The target is a DUF2283 domain-containing protein from Candidatus Pacearchaeota: MEKYNTNYDVEDDVLYIQNAEKEVDESVEFSKDIILDLDKKGNVIGVEIFYASEFLGLFNKDIDKKFLQNLNDGYIEYKDFRNIWFIVLVLESKDKKISQALPPLQKSEYISPLLAFT

The starting binder is a nanobody: EVQLVESGGGVVQPGRSLRLSCAASGFTFKNKSMHWVRQAPGKGLEWIGNIRVFGITKYNPSLKSLVTISRDDSTNTLYLQMNSLRAEDTAIYYCARLRRNSEIRPGGLDSWGKGTLVTVSS

The predicted pose of the binder on its target:
């Protein structure tokens, strides 16, 4: 299991999970509120989610600010199903482990406002 | 109350280097993406770059070879190292806090310092 850094900013509701063993080559906006960190091979090695309790709460109501404030660990998995692959966030607190898939990746949606400034 | 105080500006000769500092208080600095932005006389705002949680940096491509951003979370301080300064680098330099990176566009910056003036002149 690769080591991940996990950070939740309760003040701004930002969750960031990032592979501590890999170097970020570029960062792309998957959607308005989600940034993906990519290595040189294009693998997703980090996920930063703004308004994280609101966004993740749409998919799983157990993911709220209280749960996110009490995380001990987080990491990223990939799932492949019917030729679609998903980023899965695995979020662990003292008492609970939640696996939450993000919406499927579409390569045509990797256009980021950050590219306008980079 | 959020405070961002830039320092280290002044008059410097072309070709020299300069390091700017930004002292932050009133918020959990280690949890925030921090940015440098500059404004040359009579020009709009120009994003220089940022440093995210865990130390990940990104730079304006036009400035990438000239600048380095770093942070010290133990002292709540953001740094901008500028090298090989040119007359066109004359500007007011601001540090800024954003809630998210996609808010770099107008109206997206959450908190600003008052700026520190850098003048590159013989």
């Amino acid at each position: 299991m690769e080591k991940y850094n996990t950070n939740y900013d309760v003040e701004d509701d930002v969750l960031y999970i990032q592979n501590a063993e890999k170097e970020v080559d570029e960062s792309v906006e998957f959607s308005k509120d989600i940034i993906l960190d990519l290595d040189k091979k294009g693998n997703v090695i980090g996920v930063e989610i703004f308004y994280a309790s609101e966004f993740l709460g749409l998919f799983n109501k157990d993911i709220d600010k209280k749960f996110l404030q009490n995380l001990n660990d987080g990491y990223i998995e990939y799932k492949d199903f019917r030729n679609i692959w998903f980023i899965v966030l695995v979020l662990e607190s003292k008492d609970k482990k939640i696996s939450q898939a993000l919406p499927p990746l579409q390569k045509s949606e990797y256009i980021s406002p950050l590219l306008a400034f980079t | 109350e959020v405070q961002l105080v830039e320092s280290g500006g002044g008059v410097v000769q072309p070709g020299r280097s300069l390091r700017l500092s930004c002292a932050a208080s009133g918020f959990t600095f280690k949890n925030k993406s921090m940015h440098w932005v500059r404004q040359a006389p009579g020009k709009g705002l120009e994003w220089i770059g940022n440093i995210r949680v865990f130390g990940i940096t990104k730079y304006n491509p036009s400035l990438k070879s000239l600048v380095t951003i770093s942070r010290d979370d133990s002292t709540n301080t953001l740094y901008l190292q500028m090298n090989s300064l040119r007359a066109e680098d004359t500007a007011i330099y601001y540090c800024a806090r954003l809630r998210r990176n996609s808010e770099i566009r107008p109206g997206g910056l959450d908190s600003w310092g008052k700026g520190t003036l850098v003048t590159v002149s013989s």

The site is a stretch of β-strands and adjoining loops. Target Tyr16 lies among the polar Asn5, Asn7 and Gln18, with an acidic cluster (Asp9, Glu11, Asp12) nearby and Asp37, Glu48 and Phe50 on other strands. The nanobody's CDR1 meets the acidic cluster, CDR2 covers Tyr16, and CDR3 reaches toward Phe50. Residues are numbered sequentially along each chain, not by an antibody scheme. All structures and binding effects here are computed rather than measured, and may be mistaken.

## Variant 1: Val53Ile, Gly107Asp

Together, Val53Ile and Gly107Asp leave predicted binding about the same. The larger isoleucine in CDR2 rests against target Asn7 and Tyr16, as valine does, and CDR3 position 107 has no lasting contact with either side chain. The starting design remains the running best.

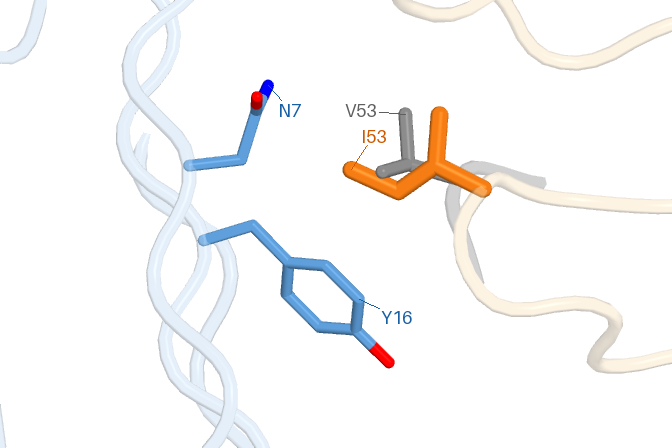
Val53Ile beside target Asn7 and Tyr16, with the old side chain gray, the new one orange and target residues blue. Each close-up shows one of several predicted models, with close polar atoms joined by dashes; the discussion ignores those that don't recur across predictions.

## Variant 2: Asn31Asp, Val53Ile

With Asn31Asp and Val53Ile, the nanobody is predicted to bind more tightly, and both mutations enter the running best. The pose shifts, but their partners stay the same: Ile53 touches target Asn7 and Tyr16, while Asp31 hydrogen-bonds to Asn7 and lies against Asp9. Two neighboring carboxylates would ordinarily repel, so these contacts do not explain the gain.

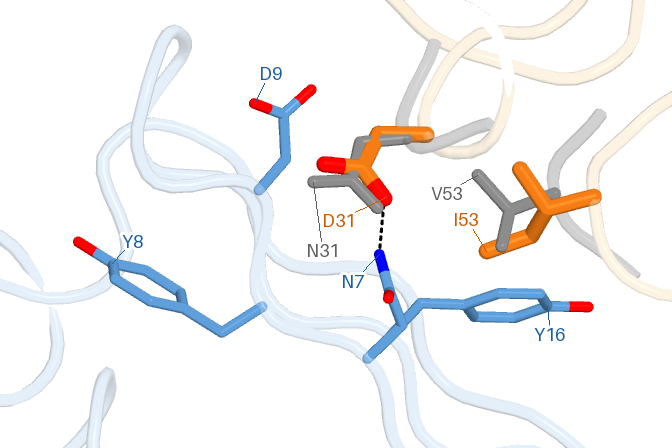
Asn31Asp and Val53Ile with target Asn7, Tyr8, Asp9 and Tyr16.

## Variant 3: Asp31Asn, Arg100Leu

Combining the reversion Asp31Asn with Arg100Leu is expected to give a weaker binder, and neither is kept. Binder Arg100 hydrogen-bonds to the backbone of target Lys32 and leans on Phe50. Leucine, shorter and without a side-chain donor, does neither, and binder Asn101 meets Phe50 in the shifted pose. Asn31 retains the bond to target Asn7, but either mutation could be responsible.

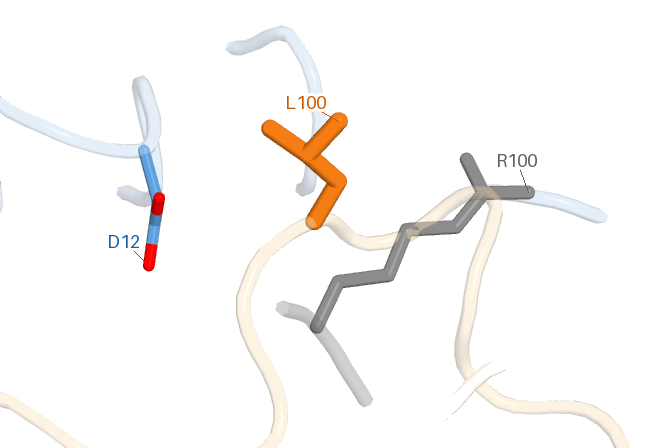
Arg100Leu near target Asp12, with the old binder laid onto the new pose.

## Variant 4: Asp31Arg

The single mutant Asp31Arg is predicted to bind much more weakly, so Asp31 stays. The variant cannot be placed reliably on the target. Since aspartate and asparagine both fit beside target Asn7 and Asp9, arginine may simply be too long, however attractive its charge looks.

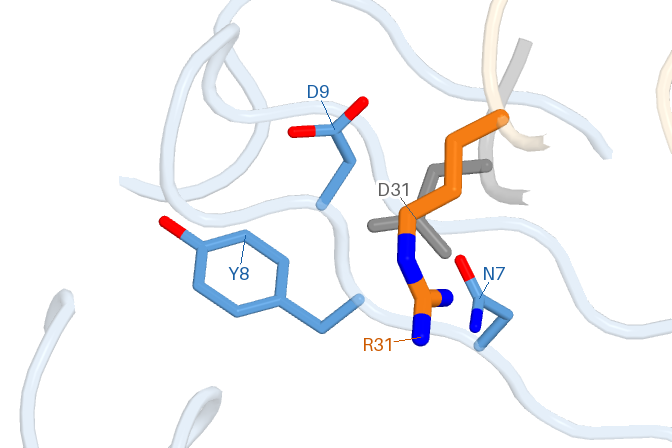
Asp31Arg with target Asn7, Tyr8 and Asp9.

## Variant 5: Lys30Ser, Asp31Asn

A variant carrying Lys30Ser and Asp31Asn is expected to be a weaker binder and is set aside. Serine gives up lysine's glancing contact with target Asn7, and Asn31 here lacks its hydrogen bond to that residue. The pose also shifts, bringing binder Arg100 near the like-charged target Lys32. Both variants restoring Asn31 lose ground, which suggests a preference for aspartate without isolating it.

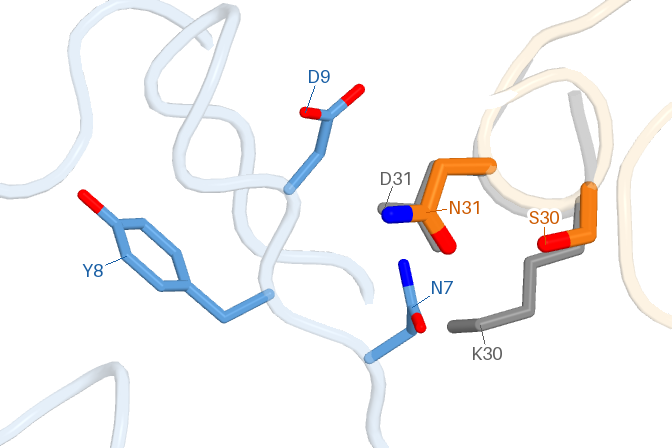
Asp31Asn and Lys30Ser with target Asn7, Tyr8 and Asp9.

## Variant 6: Leu98Ser

Leu98Ser yields a nanobody predicted to bind more tightly, and it becomes the running best. Neither side chain holds a contact with the target, so the effect appears indirect. In the shifted pose, binder Asn101 settles against target Tyr16 and hydrogen-bonds to Glu48 through both backbone and side chain, while binder Arg52 loses its salt bridge to Glu48. The small serine plausibly lets CDR3 rearrange.

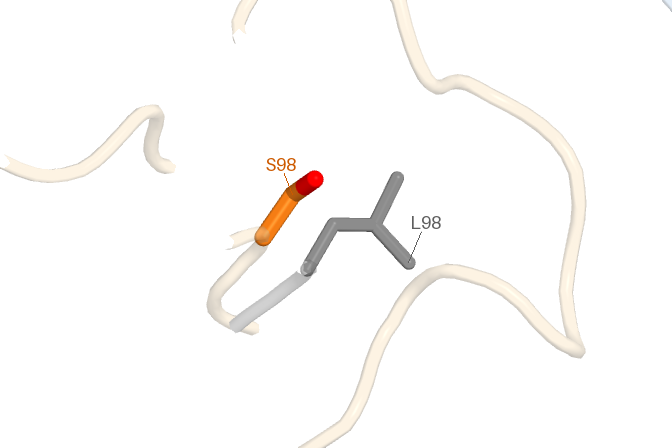
Leu98Ser, with no target residue close enough to be drawn.

## Variant 7: Arg52Leu, Pro106Val

Much weaker binding is predicted for Arg52Leu with Pro106Val, and the running best stands. Binder Arg52 hydrogen-bonds to target Tyr16 and Ser27 and pairs with Asp37, none of which a hydrocarbon side chain can do. Position 106 has no persistent contact before or after. The lost arginine network is the likelier cause, although replacing proline could also alter CDR3.

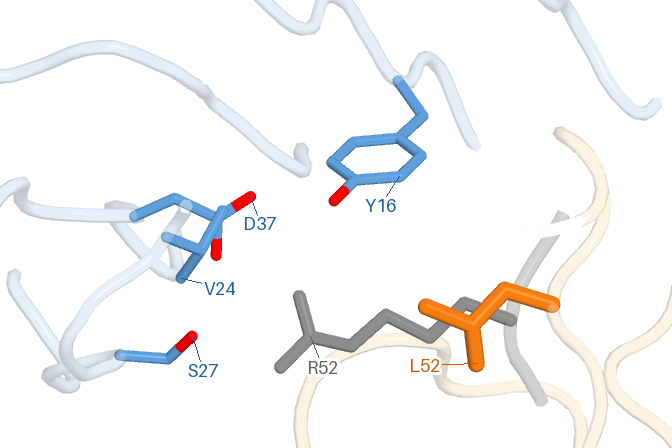
Arg52Leu with target Tyr16, Val24, Ser27 and Asp37.

## Variant 8: Ile56Leu, Arg99Trp

Ile56Leu and Arg99Trp are expected to make a far weaker binder and are dropped. Leu56 keeps isoleucine's contact with target Val24 but loses Gln18. Trp99 trades a salt bridge to target Asp12 for packing against Val14 and Phe50, and CDR1 loosens its hold on target Glu11. The new nonpolar contacts apparently cannot repay these combined losses.

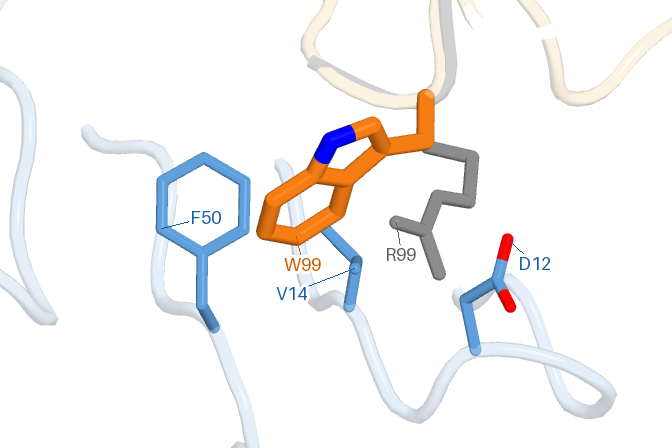
Arg99Trp with target Asp12, Val14 and Phe50.

## Variant 9: Lys32Ala, Arg99Phe

With Lys32Ala and Arg99Phe, the nanobody is predicted to bind far more weakly, and no dependable pose emerges. In the running best, which is retained, binder Lys32 forms salt bridges with target Asp9, Glu11 and Asp12, and binder Arg99 also pairs with Asp12. Removing both charges probably leaves this cluster without a partner, though their separate shares are unknown.

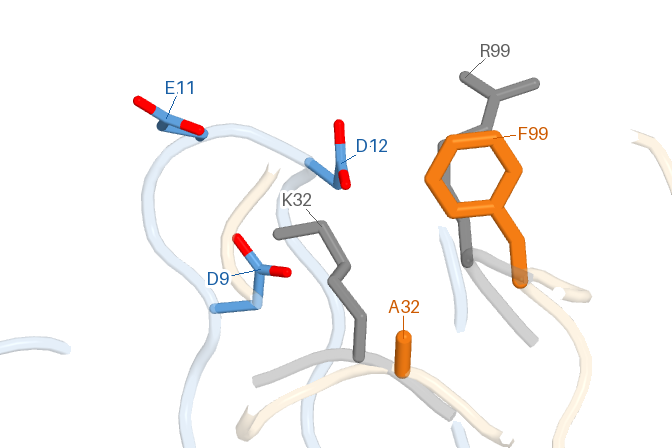
Arg99Phe and Lys32Ala with target Asp9, Glu11 and Asp12.

## Variant 10: Phe54Tyr

Phe54Tyr makes little difference to predicted binding and is not adopted. Phenylalanine spreads across target Asn5, Thr6, Asn7, Tyr16 and Gln18, whereas tyrosine keeps only Asn5 and Tyr16. Binder Arg52 also loses its bond to target Ser27. The sparser contacts do not account for the even result, though retaining an aromatic ring may be enough.

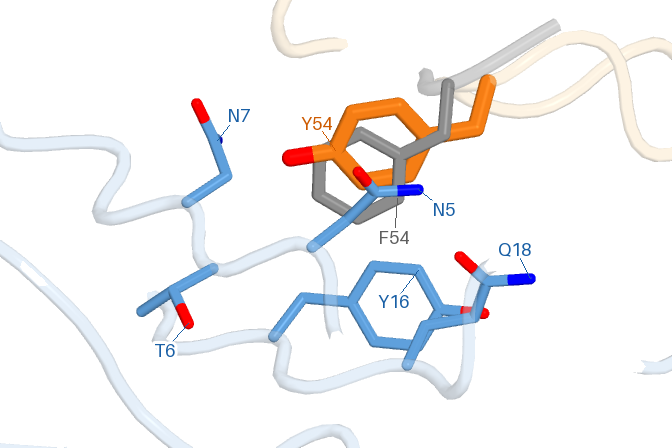
Phe54Tyr with target Asn5, Thr6, Asn7, Tyr16 and Gln18.

## Variant 11: Asn101Gln, Ile104Thr

Asn101Gln with Ile104Thr is expected to be a stronger binder, and both mutations are carried forward. Gln101 still lies against target Tyr16 and Glu48 and keeps its backbone hydrogen bond to Glu48, but lacks asparagine's side-chain bond. Thr104 loses a faint contact with target Leu114. No new contact explains the improvement, and neither mutation can be credited alone.

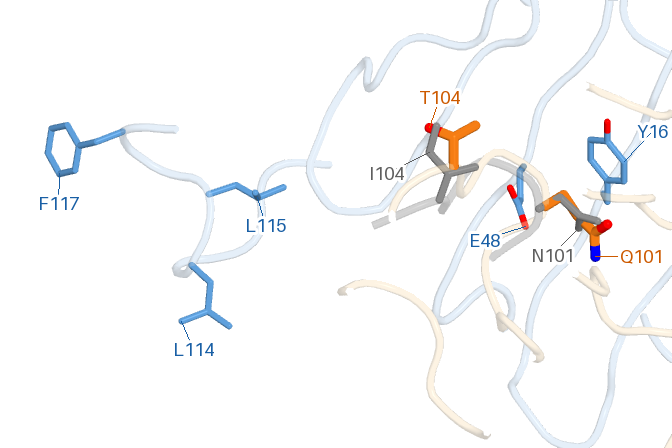
Asn101Gln and Ile104Thr with target Tyr16, Glu48, Leu114, Leu115 and Phe117.

## Variant 12: Ile56Tyr, Arg100Glu

The Ile56Tyr and Arg100Glu variant is predicted to bind more weakly, leaving the running best in place. Tyr56 adds a hydrogen bond to the backbone of target Val24 but leaves Gln18. Glu100 touches target Phe50 as arginine does, and binder Arg105 gains a salt bridge to target Glu29. Negative charge near an acidic surface may outweigh the gains, although the bulkier tyrosine could also contribute.

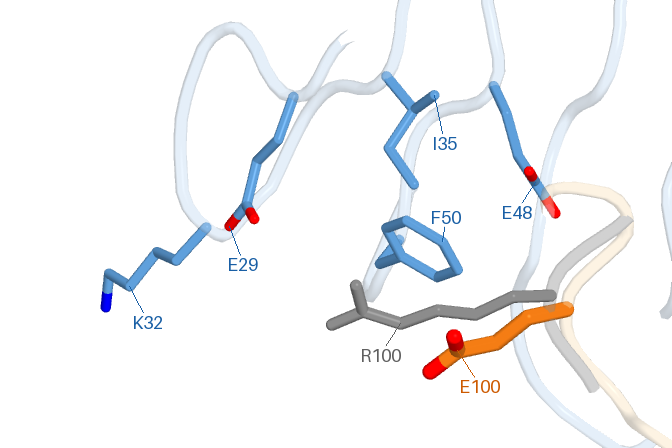
Arg100Glu with target Glu29, Lys32, Ile35, Glu48 and Phe50.

## Variant 13: Gly107Asp

On its own, Gly107Asp leaves predicted binding essentially unchanged and is not retained. Neither residue engages the target, so the added charge probably lies too far from the interface to matter.

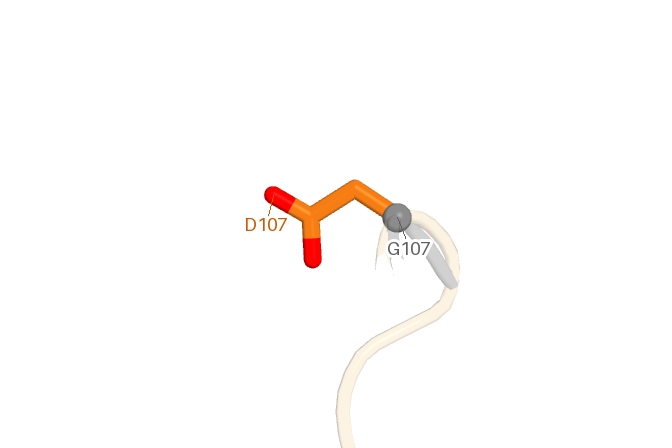
Gly107Asp, with no target residue near enough to be drawn.

## Variant 14: Phe54Thr, Gln101Gly

A much weaker binder is expected from Phe54Thr with Gln101Gly, and both are discarded. The variant's pose is too uncertain to read. In the running best, both original side chains lie against target Tyr16, with Phe54 also covering its polar neighbors and Gln101 reaching Glu48. Shrinking both presumably removes much of that packing surface.

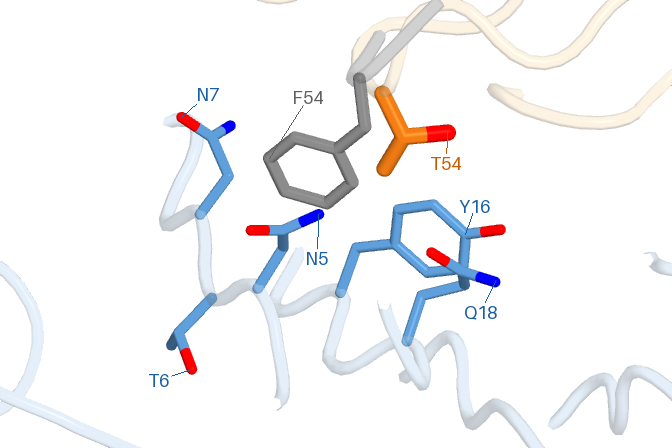
Phe54Thr laid onto the earlier design's pose, with target Asn5, Thr6, Asn7, Tyr16 and Gln18.

## Variant 15: Thr28Asn, Lys30Gln

With Thr28Asn and Lys30Gln, the nanobody is predicted to bind about as tightly as the running best, which stays. Asn28 reproduces threonine's backbone and side-chain hydrogen bonds to target Glu11 and adds some packing there. Gln30 forfeits only a marginal contact with target Asn7. Either small polar residue seems to serve at position 28.

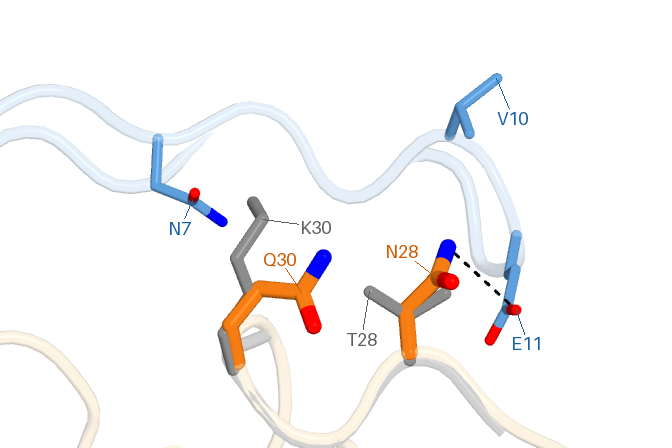
Thr28Asn and Lys30Gln with target Asn7, Val10 and Glu11.

## Variant 16: Arg52Asp, Ser102Thr

Arg52Asp and Ser102Thr are predicted to weaken binding greatly and are not kept. Asp52 only grazes target Gln18, abandoning arginine's bonds to Tyr16, Ser27 and Asp37. The pose shifts, with Thr102 settling on target Tyr16 and binder Arg100 taking over Ser27 and Asp37, while binder Lys32, Ile53 and Phe54 shed contacts. As with Arg52Leu, the result points to a need for Arg52, although a second mutation again accompanies it.

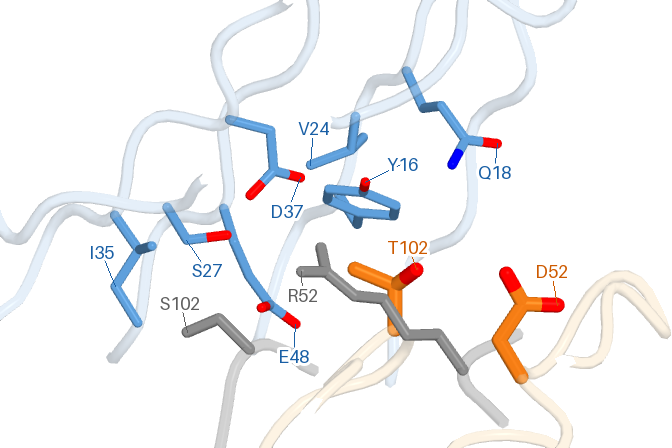
Arg52Asp and Ser102Thr with target residues including Tyr16, Gln18, Ser27 and Asp37.

## Variant 17: Lys30Thr, Ile53Lys

The variant with Lys30Thr and Ile53Lys is expected to be a far weaker binder and is rejected. Thr30 loses a slight touch on target Asn7, and Lys53 meets Asn7 and Tyr16 just as isoleucine does, so the contacts explain little. One possible cost is burying a charge where valine and isoleucine sit comfortably.

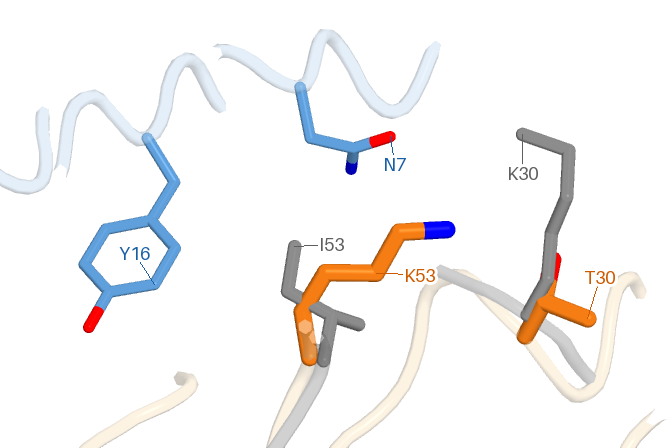
Ile53Lys and Lys30Thr with target Asn7 and Tyr16.

## What the target favors

The overall best is variant 11, which carries Asn31Asp, Val53Ile, Leu98Ser, Asn101Gln and Ile104Thr. Its interface is modelled with confidence, and it is predicted to bind far more tightly than the starting design.

Its sequence is: EVQLVESGGGVVQPGRSLRLSCAASGFTFKDKSMHWVRQAPGKGLEWIGNIRIFGITKYNPSLKSLVTISRDDSTNTLYLQMNSLRAEDTAIYYCARSRRQSETRPGGLDSWGKGTLVTVSS

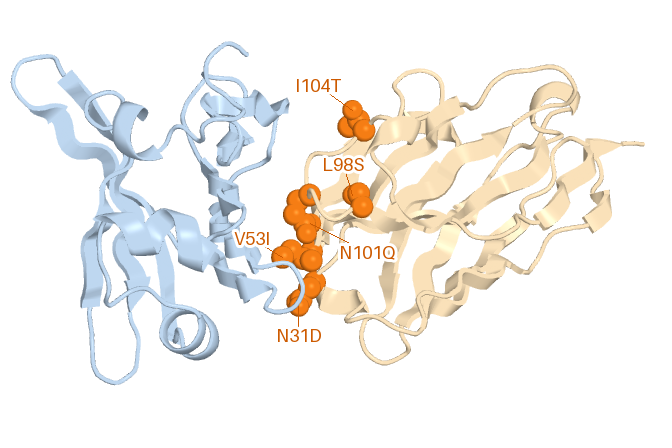
The final complex, with the target pale blue, the binder pale orange and side chains that differ from the start as orange spheres.

The predictions favor positive side chains facing the target's carboxylates: binder Lys32 and Arg99 at the cluster of Asp9, Glu11 and Asp12, and binder Arg52 at Asp37. Charge alone is an incomplete guide, since binder position 31 does best with a short aspartate that hydrogen-bonds to target Asn7. A small polar residue at binder position 28 suits target Glu11.

Around target Tyr16, the favored binder surface has an aliphatic residue at 53 and an aromatic ring at 54, with Ile56 spanning target Gln18 and Val24. In CDR3, the predictions favor serine at 98, Arg100 against target Phe50, and Gln101 against target Tyr16 and Glu48, accompanied by Thr104. Binder position 107 appears tolerant.

The predictions argue against arginine at binder position 31. On the less certain evidence of paired mutations, they also argue against removing the positive charges at 32, 52 and 99, placing a charge at 53 or an acid at 100, and shrinking 54 and 101 together.